Shaping a nanobody against ferrous iron transport protein A

The nanobody covers the acidic N-terminal stretch of Anaerospora ferrous iron transport protein A, the largely hydrophobic strands beside it and a neighbouring loop.

Target sequence: MDDVMPLTLLKRGDKAIVASLEPLTAAHFSKLSAFGILPDVLVCVVQSSPAVILQIDYTKVALDRRIAQGIMVVKLRK

Starting nanobody: QVQLVESGGGLVQAGDSLRLSCAASGLTFSRYSMGWFRQAPGREREFVASINSEGKTYYGTDSVKGRFAISRDNAKNTMYLQMNSLKPEDTAVYYCAAREVRRVRLVSSYWGQGTQVTVSS

The predicted pose of the binder on its target:
Amino acid sequence: MDDVMPLTLLKRGDKAIVASLEPLTAAHFSKLSAFGILPDVLVCVVQSSPAVILQIDYTKVALDRRIAQGIMVVKLRK
Amino acid sequence: QVQLVESGGGLVQAGDSLRLSCAASGLTFSRYSMGWFRQAPGREREFVASINSEGKTYYGTDSVKGRFAISRDNAKNTMYLQMNSLKPEDTAVYYCAAREVRRVRLVSSYWGQGTQVTVSS
Repeated sequence: MDDVMPLTLLKRGDKAIVASLEPLTAAHFSKLSAFGILPDVLVCVVQSSPAVILQIDYTKVALDRRIAQGIMVVKLRK
Repeated sequence: QVQLVESGGGLVQAGDSLRLSCAASGLTFSRYSMGWFRQAPGREREFVASINSEGKTYYGTDSVKGRFAISRDNAKNTMYLQMNSLKPEDTAVYYCAAREVRRVRLVSSYWGQGTQVTVSS
């Protein structure tokens, strides 16, 4: 698996490991990290459109797609 | 010692085409996922397109899908972005990125210095 892609390309039910937040500003990085969106964290896509909703452990986090496209992930196989 | 050098940017008019190049050195190019990002002033870097080590392509938004085409030439250690039907909203600095994943983990990531694309109306 060498497919690094923006979170916004994932579909409902997909699981991924967060790879990088480097495309985002420091302000968005800080807010996302406070919600637990950090490199090596497992996320599950609950909804991809119109907003992205992620499941991270016991928390759901809603993200604007402009922000979500800056979250680079590695999609996991089933 | 890794270097990514973008070229091919410039000032063009709406409707024009440009081809961007990203020349890589200091890495085993064929192992890397290569990508293009862009950044307009005051905005986040935006994912444009990527092409993995096996040649599979991904595109960011519907606004670039069908107008832009990413490709790679492993023999030349070079990635390309063909940009057609350019619009003023495509104006940005375009960055090349190289990323290597092992065991579902990002193990290295590199950025180029960027090339300016300006599309006038």

All structures and outcomes here are computed predictions, not measurements. Each step mutates the template, meaning the best design so far. Numbering is sequential along each chain, and residues belong to the nanobody unless marked as the target's.

Q: Step 1 is Y58M/R105L. Y58 hydrogen-bonds to target D3 and rests against target M5 and L9, while R105 forms a salt bridge with target D40. Would you say affinity goes up or down?

A: Sharply down, by prediction. M58 keeps target M5 and L9 but loses D3, and L105 only grazes target D40. Losing both polar links probably explains the drop.

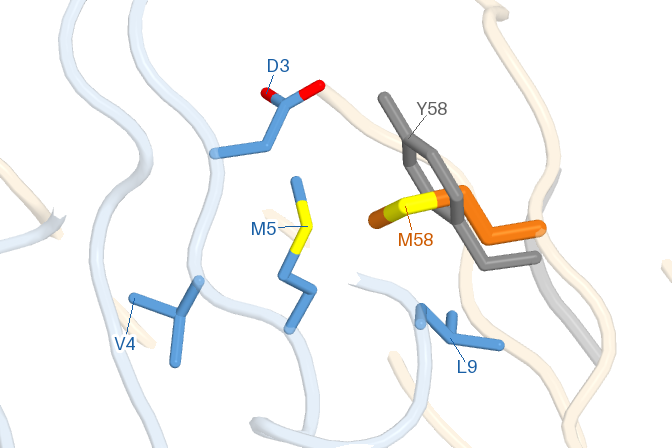
Y58M, with the old side chain gray, the new one orange, and target D3, M5 and L9 blue. Dashes in these pictures mark polar contacts in a single prediction; the text goes by what most predictions agree on, which may be fewer bonds.

Q: Step 2 is Y58F/V104K/S109R. Y58 bonds to target D3, V104 lies against target V74 and L76, and S109 hydrogen-bonds to target E22. Which way does affinity shift?

A: Downward; predicted affinity drops steeply. No reliable pose emerges, but F58 lacks the hydroxyl for bonding to target D3, which may contribute.

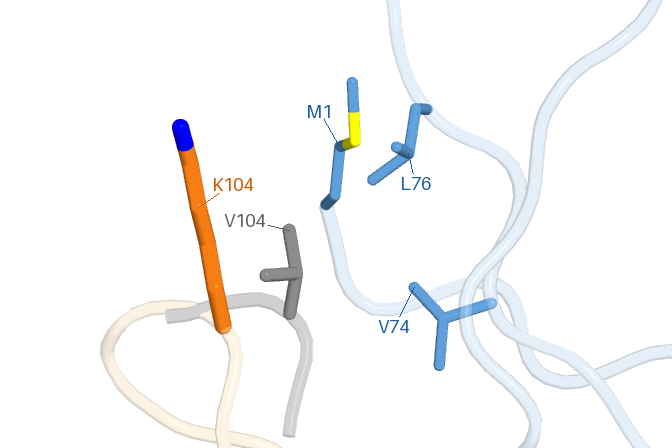
V104K overlaid on the template's pose, near target V74 and L76.

Q: K56 skims target D3, and L106 sits on target A19. Can step 3, K56F/L106Y, be regarded as beneficial?

A: No, it is predicted to be highly detrimental. The new contacts are uncertain, though tyrosine may be too bulky for leucine's place.

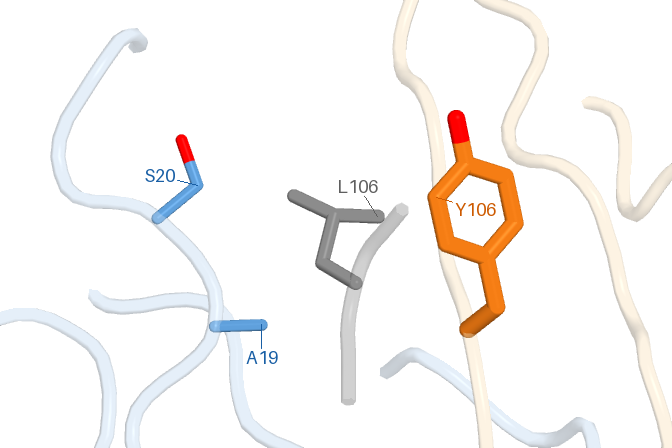
L106Y overlaid on the template's pose, near target A19 and S20.

Q: S33 has no stable contact, R99 meets target V4, and V101 meets target D2 and V74. How does step 4, S33L/R99Y/V101F, alter recognition?

A: Modelled recognition worsens greatly, with no dependable placement. Two new aromatic rings may crowd the target's N-terminal stretch.

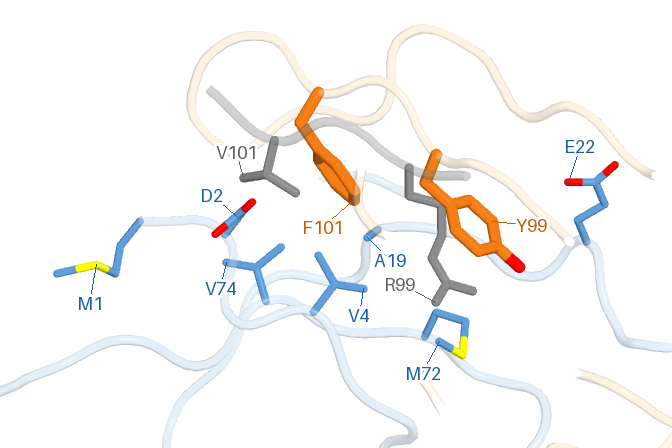
V101F and R99Y with target D2, V4, M72 and V74.

Q: N52 and Y58 both hydrogen-bond to target D3. In your view, does step 5, N52D/Y58Q, raise or lower affinity?

A: It lowers computed affinity severely and leaves the pose unresolved. D52 plausibly repels target D3, while Q58 gives up aromatic packing.

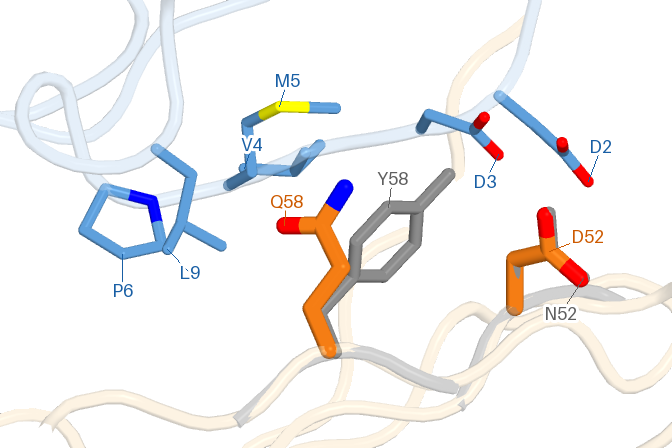
Y58Q and N52D overlaid on the template's pose, near target D3, M5 and L9.

Q: Y59 brushes target L9, and L106 contacts target A19. Which direction do you predict for affinity in step 6, Y59H/L106F?

A: Downward; predicted affinity falls a long way. The geometry is uncertain, but a ring at 106 may again fit poorly.

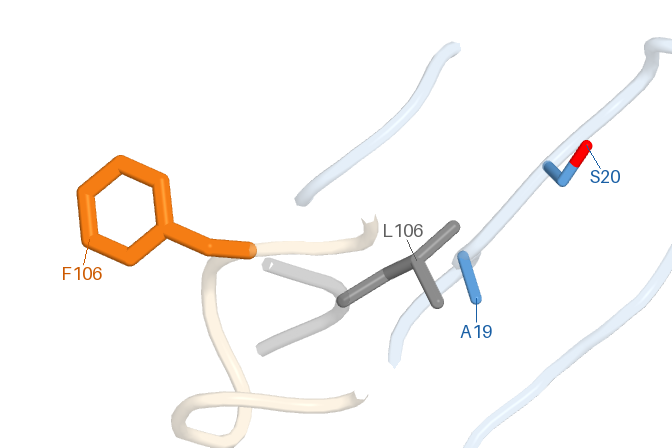
L106F with target A19 and S20.

Q: V101 touches target D2 and V74, and L106 covers target A19. Does step 7, V101T/L106N, benefit engagement?

A: No, the prediction is far poorer, without a trustworthy pose. Both replacements are polar, which probably weakens hydrophobic packing by CDR3.

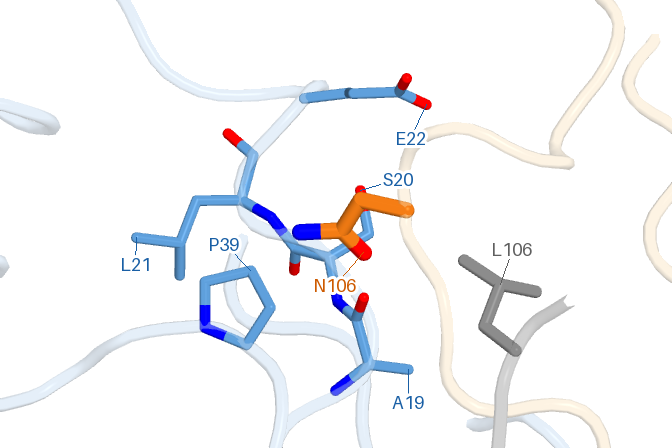
L106N overlaid on the template's pose, near target A19, S20 and E22.

Q: S50 grazes target V4, and V101 lies against target D2 and V74. What does step 8, S50D/V101P, do to recognition?

A: Predicted recognition becomes much worse, so the starting design remains the template. No clear pose explains why, but proline may distort CDR3, and D50 adds negative charge near an acidic stretch.

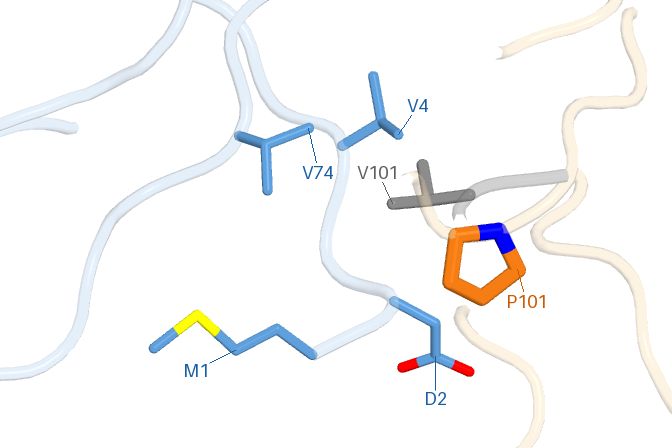
V101P overlaid on the template's pose, near target D2, V4 and V74.

Q: S30 makes no lasting contact, and V104 rests on target V74 and L76. Do you think step 9, S30D/V104Y, pushes affinity up or down?

A: Up, by prediction, and this design becomes the template. Y104 keeps both contacts, reaches target I17 and D2, and gains a backbone hydrogen bond with the latter. D30 still has no steady partner, so tyrosine's reach is the likelier cause, although neither mutation is tested alone.

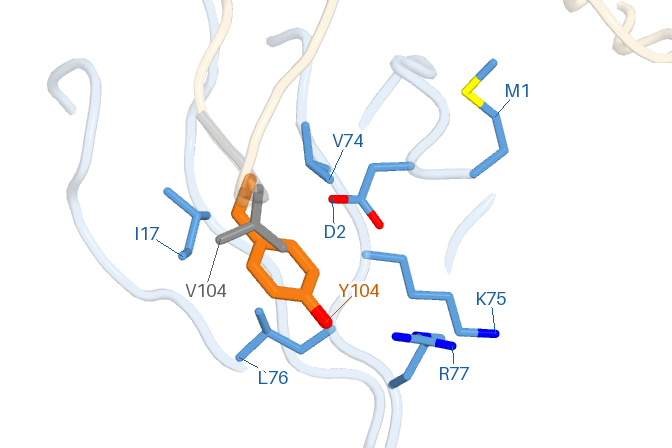
V104Y with target D2, I17, V74 and L76.

Q: Step 10 is R31Y/S50A/Y104R. R31 and S50 lightly touch target M1 and V4 respectively, while Y104 spans target D2, I17, V74 and L76. Which way does affinity move?

A: Downward; a large drop is predicted, with no settled pose. Arginine may substitute poorly for the ring, but the other mutations could also be responsible.

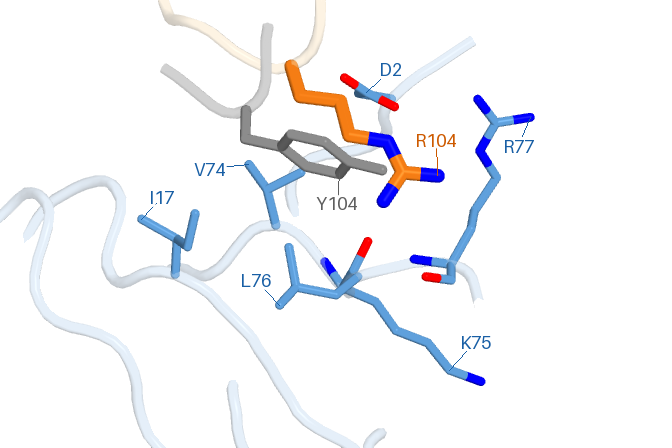
Y104R overlaid on the template's pose, near target D2, I17, V74 and L76.

Q: S50 skims target V4, Y104 covers the patch around target V74, and L106 meets target A19. Is step 11, S50W/Y104A/L106T, beneficial?

A: No, it is computed to be very harmful. The contacts are unresolved; shrinking two CDR3 side chains probably sacrifices packing, and W50 may clash.

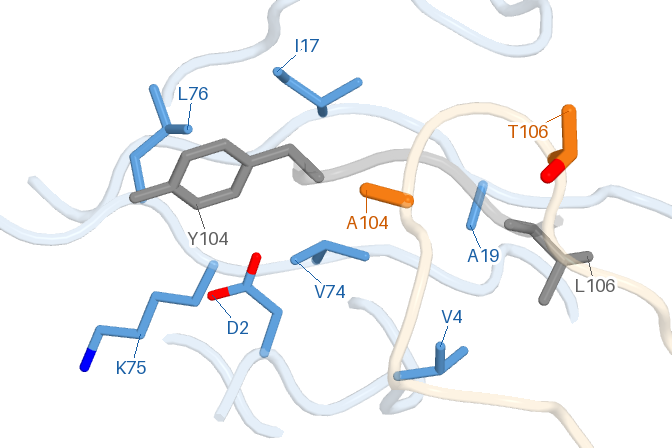
Y104A and L106T overlaid on the template's pose, near target I17, A19, V74 and L76.

Q: R99 now only brushes target V4 and M72, V101 meets target D2, V4 and V74, and Y104 spans target D2, I17, V74 and L76. How does step 12, R99S/V101I/Y104D, change recognition?

A: Predicted recognition improves, giving a new template. S99 grazes target V4, I101 keeps valine's partners, and D104 retains only target L76. Elsewhere, S33 and N52 gain packing against target D2 and S50 hydrogen-bonds to the backbone of target V4, while F47 loses its backbone bond with target Q69. The smaller S99 may let the N-terminal stretch settle closer, but no mutation can be credited alone.

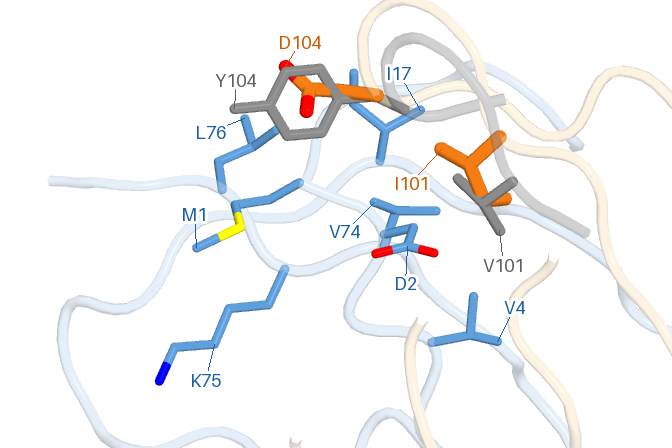
Y104D and V101I with target D2, V4, V74 and L76.

Q: S53 hydrogen-bonds to target D2, Y59 skims target L9, and D104 touches target L76. Would you expect step 13, S53D/Y59A/D104N, to send affinity up or down?

A: Far down, in the model, with no reliable placement. D53 probably repels target D2, which serine could bond to.

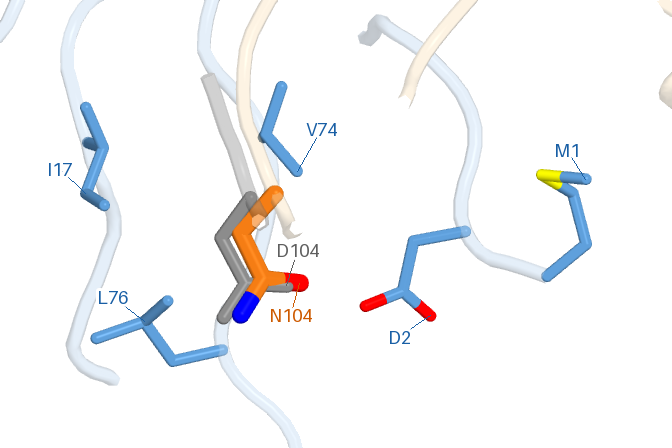
D104N with target I17, V74 and L76.

Q: Step 14 is S53K/D104N, again changing the partners of target D2 and L76. Can you predict the shift in affinity?

A: Downward; predicted affinity drops, though less steeply. N104 touches target V74 and L76, but K53 has no steady contact despite its complementary charge. S33 and N52 lose their packing on target D2, and S50 its bond to target V4, suggesting a loosened hold on that stretch.

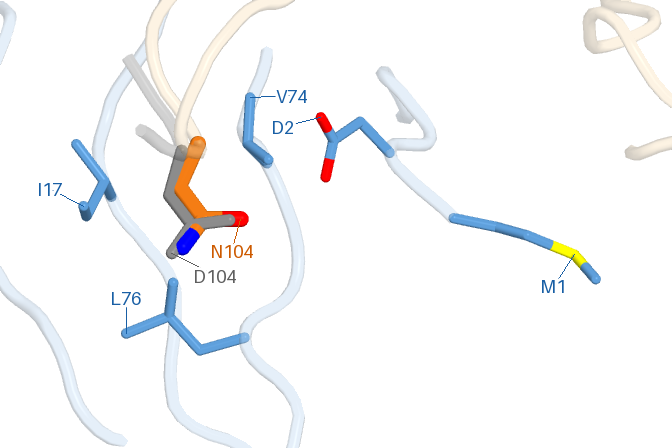
D104N with target D2, V74 and L76.

Q: S33 and S53 hydrogen-bond to target D2, and N52 to target D3. Can step 15, S33Y/N52L/S53V, be counted as helpful?

A: No, it is predicted to be strongly detrimental. The pose is uncertain, but these larger, greasier side chains probably dismantle the polar network.

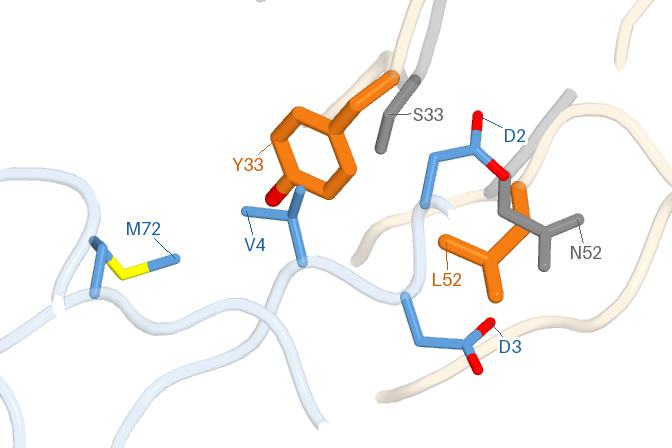
S33Y and N52L overlaid on the template's pose, near target D2, D3 and V4.

Q: N52 rests on target D2 and bonds to target D3, while D104 meets target L76. How does step 16, N52R/D104S, affect recognition?

A: Computed recognition worsens markedly, leaving no dependable pose. Arginine's charge suits the site, but it may be too long to replace asparagine.

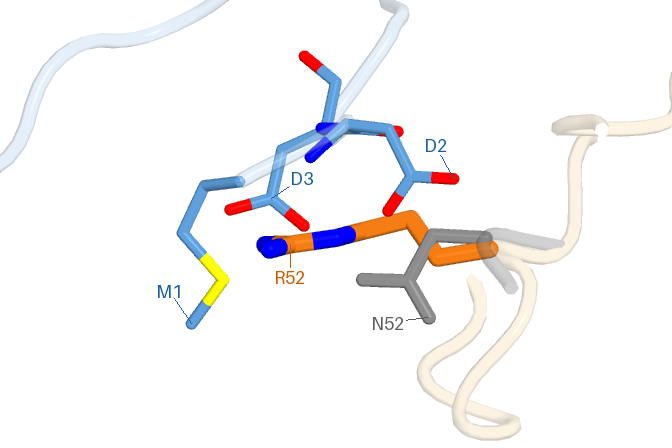
N52R overlaid on the template's pose, near target M1, D2 and D3.

Q: R31 grazes target D2, Y58 bonds to target D3 and lies on target M5, and I101 contacts target D2, V4 and V74. In your opinion, does step 17, R31K/Y58R/I101L, push affinity up or down?

A: Steeply down, by prediction, and the pose shifts. K31 has no stable contact, R58 touches target M5 and L9 without bonding to D3, and L101 trades target D2 for D3. Contacts from S33 and S50 also go, again suggesting a disturbed N-terminal network.

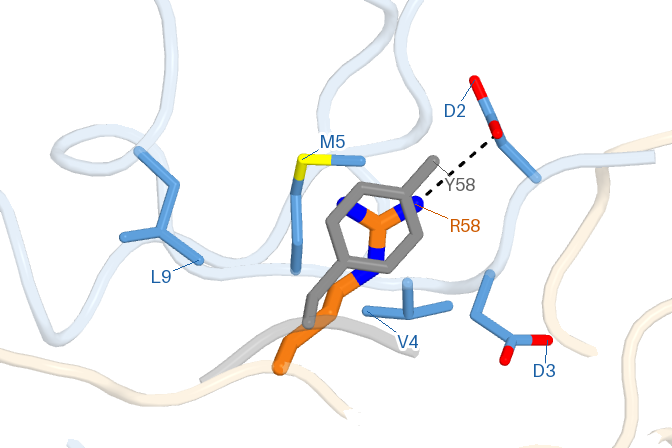
Y58R with target D3, M5 and L9.

The best design is the template from step 12. It carries S30D/R99S/V101I/V104D relative to the start and is predicted to bind far better, with moderate confidence in its interface.

Final nanobody: QVQLVESGGGLVQAGDSLRLSCAASGLTFDRYSMGWFRQAPGREREFVASINSEGKTYYGTDSVKGRFAISRDNAKNTMYLQMNSLKPEDTAVYYCAASEIRRDRLVSSYWGQGTQVTVSS

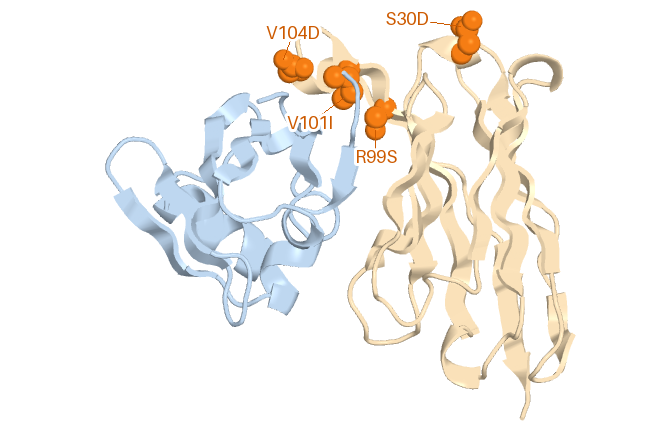
The final complex, with the target pale blue, the nanobody pale orange and side chains that differ from the start as orange spheres.

The predictions favor a binder that holds target D2, D3 and V4 through compact, neutral hydrogen-bonding residues (S33, S50, N52 and S53), with Y58 supplying both a hydroxyl and a ring. They favor aliphatic side chains on the strands, with I101 against target V4 and V74 and L106 against target A19. Framework F37 and F47 cover target M72, W111 bonds to target E22, and R105 lies against target I17 and D40. Serine at 99 is compatible with this arrangement, and both tyrosine and aspartate at 104 appear in improved designs.

Because every step combines mutations, the warnings are inferences: avoid charged or greasy replacements at 52 and 53, losing tyrosine at 58, and aromatic or polar residues at 106.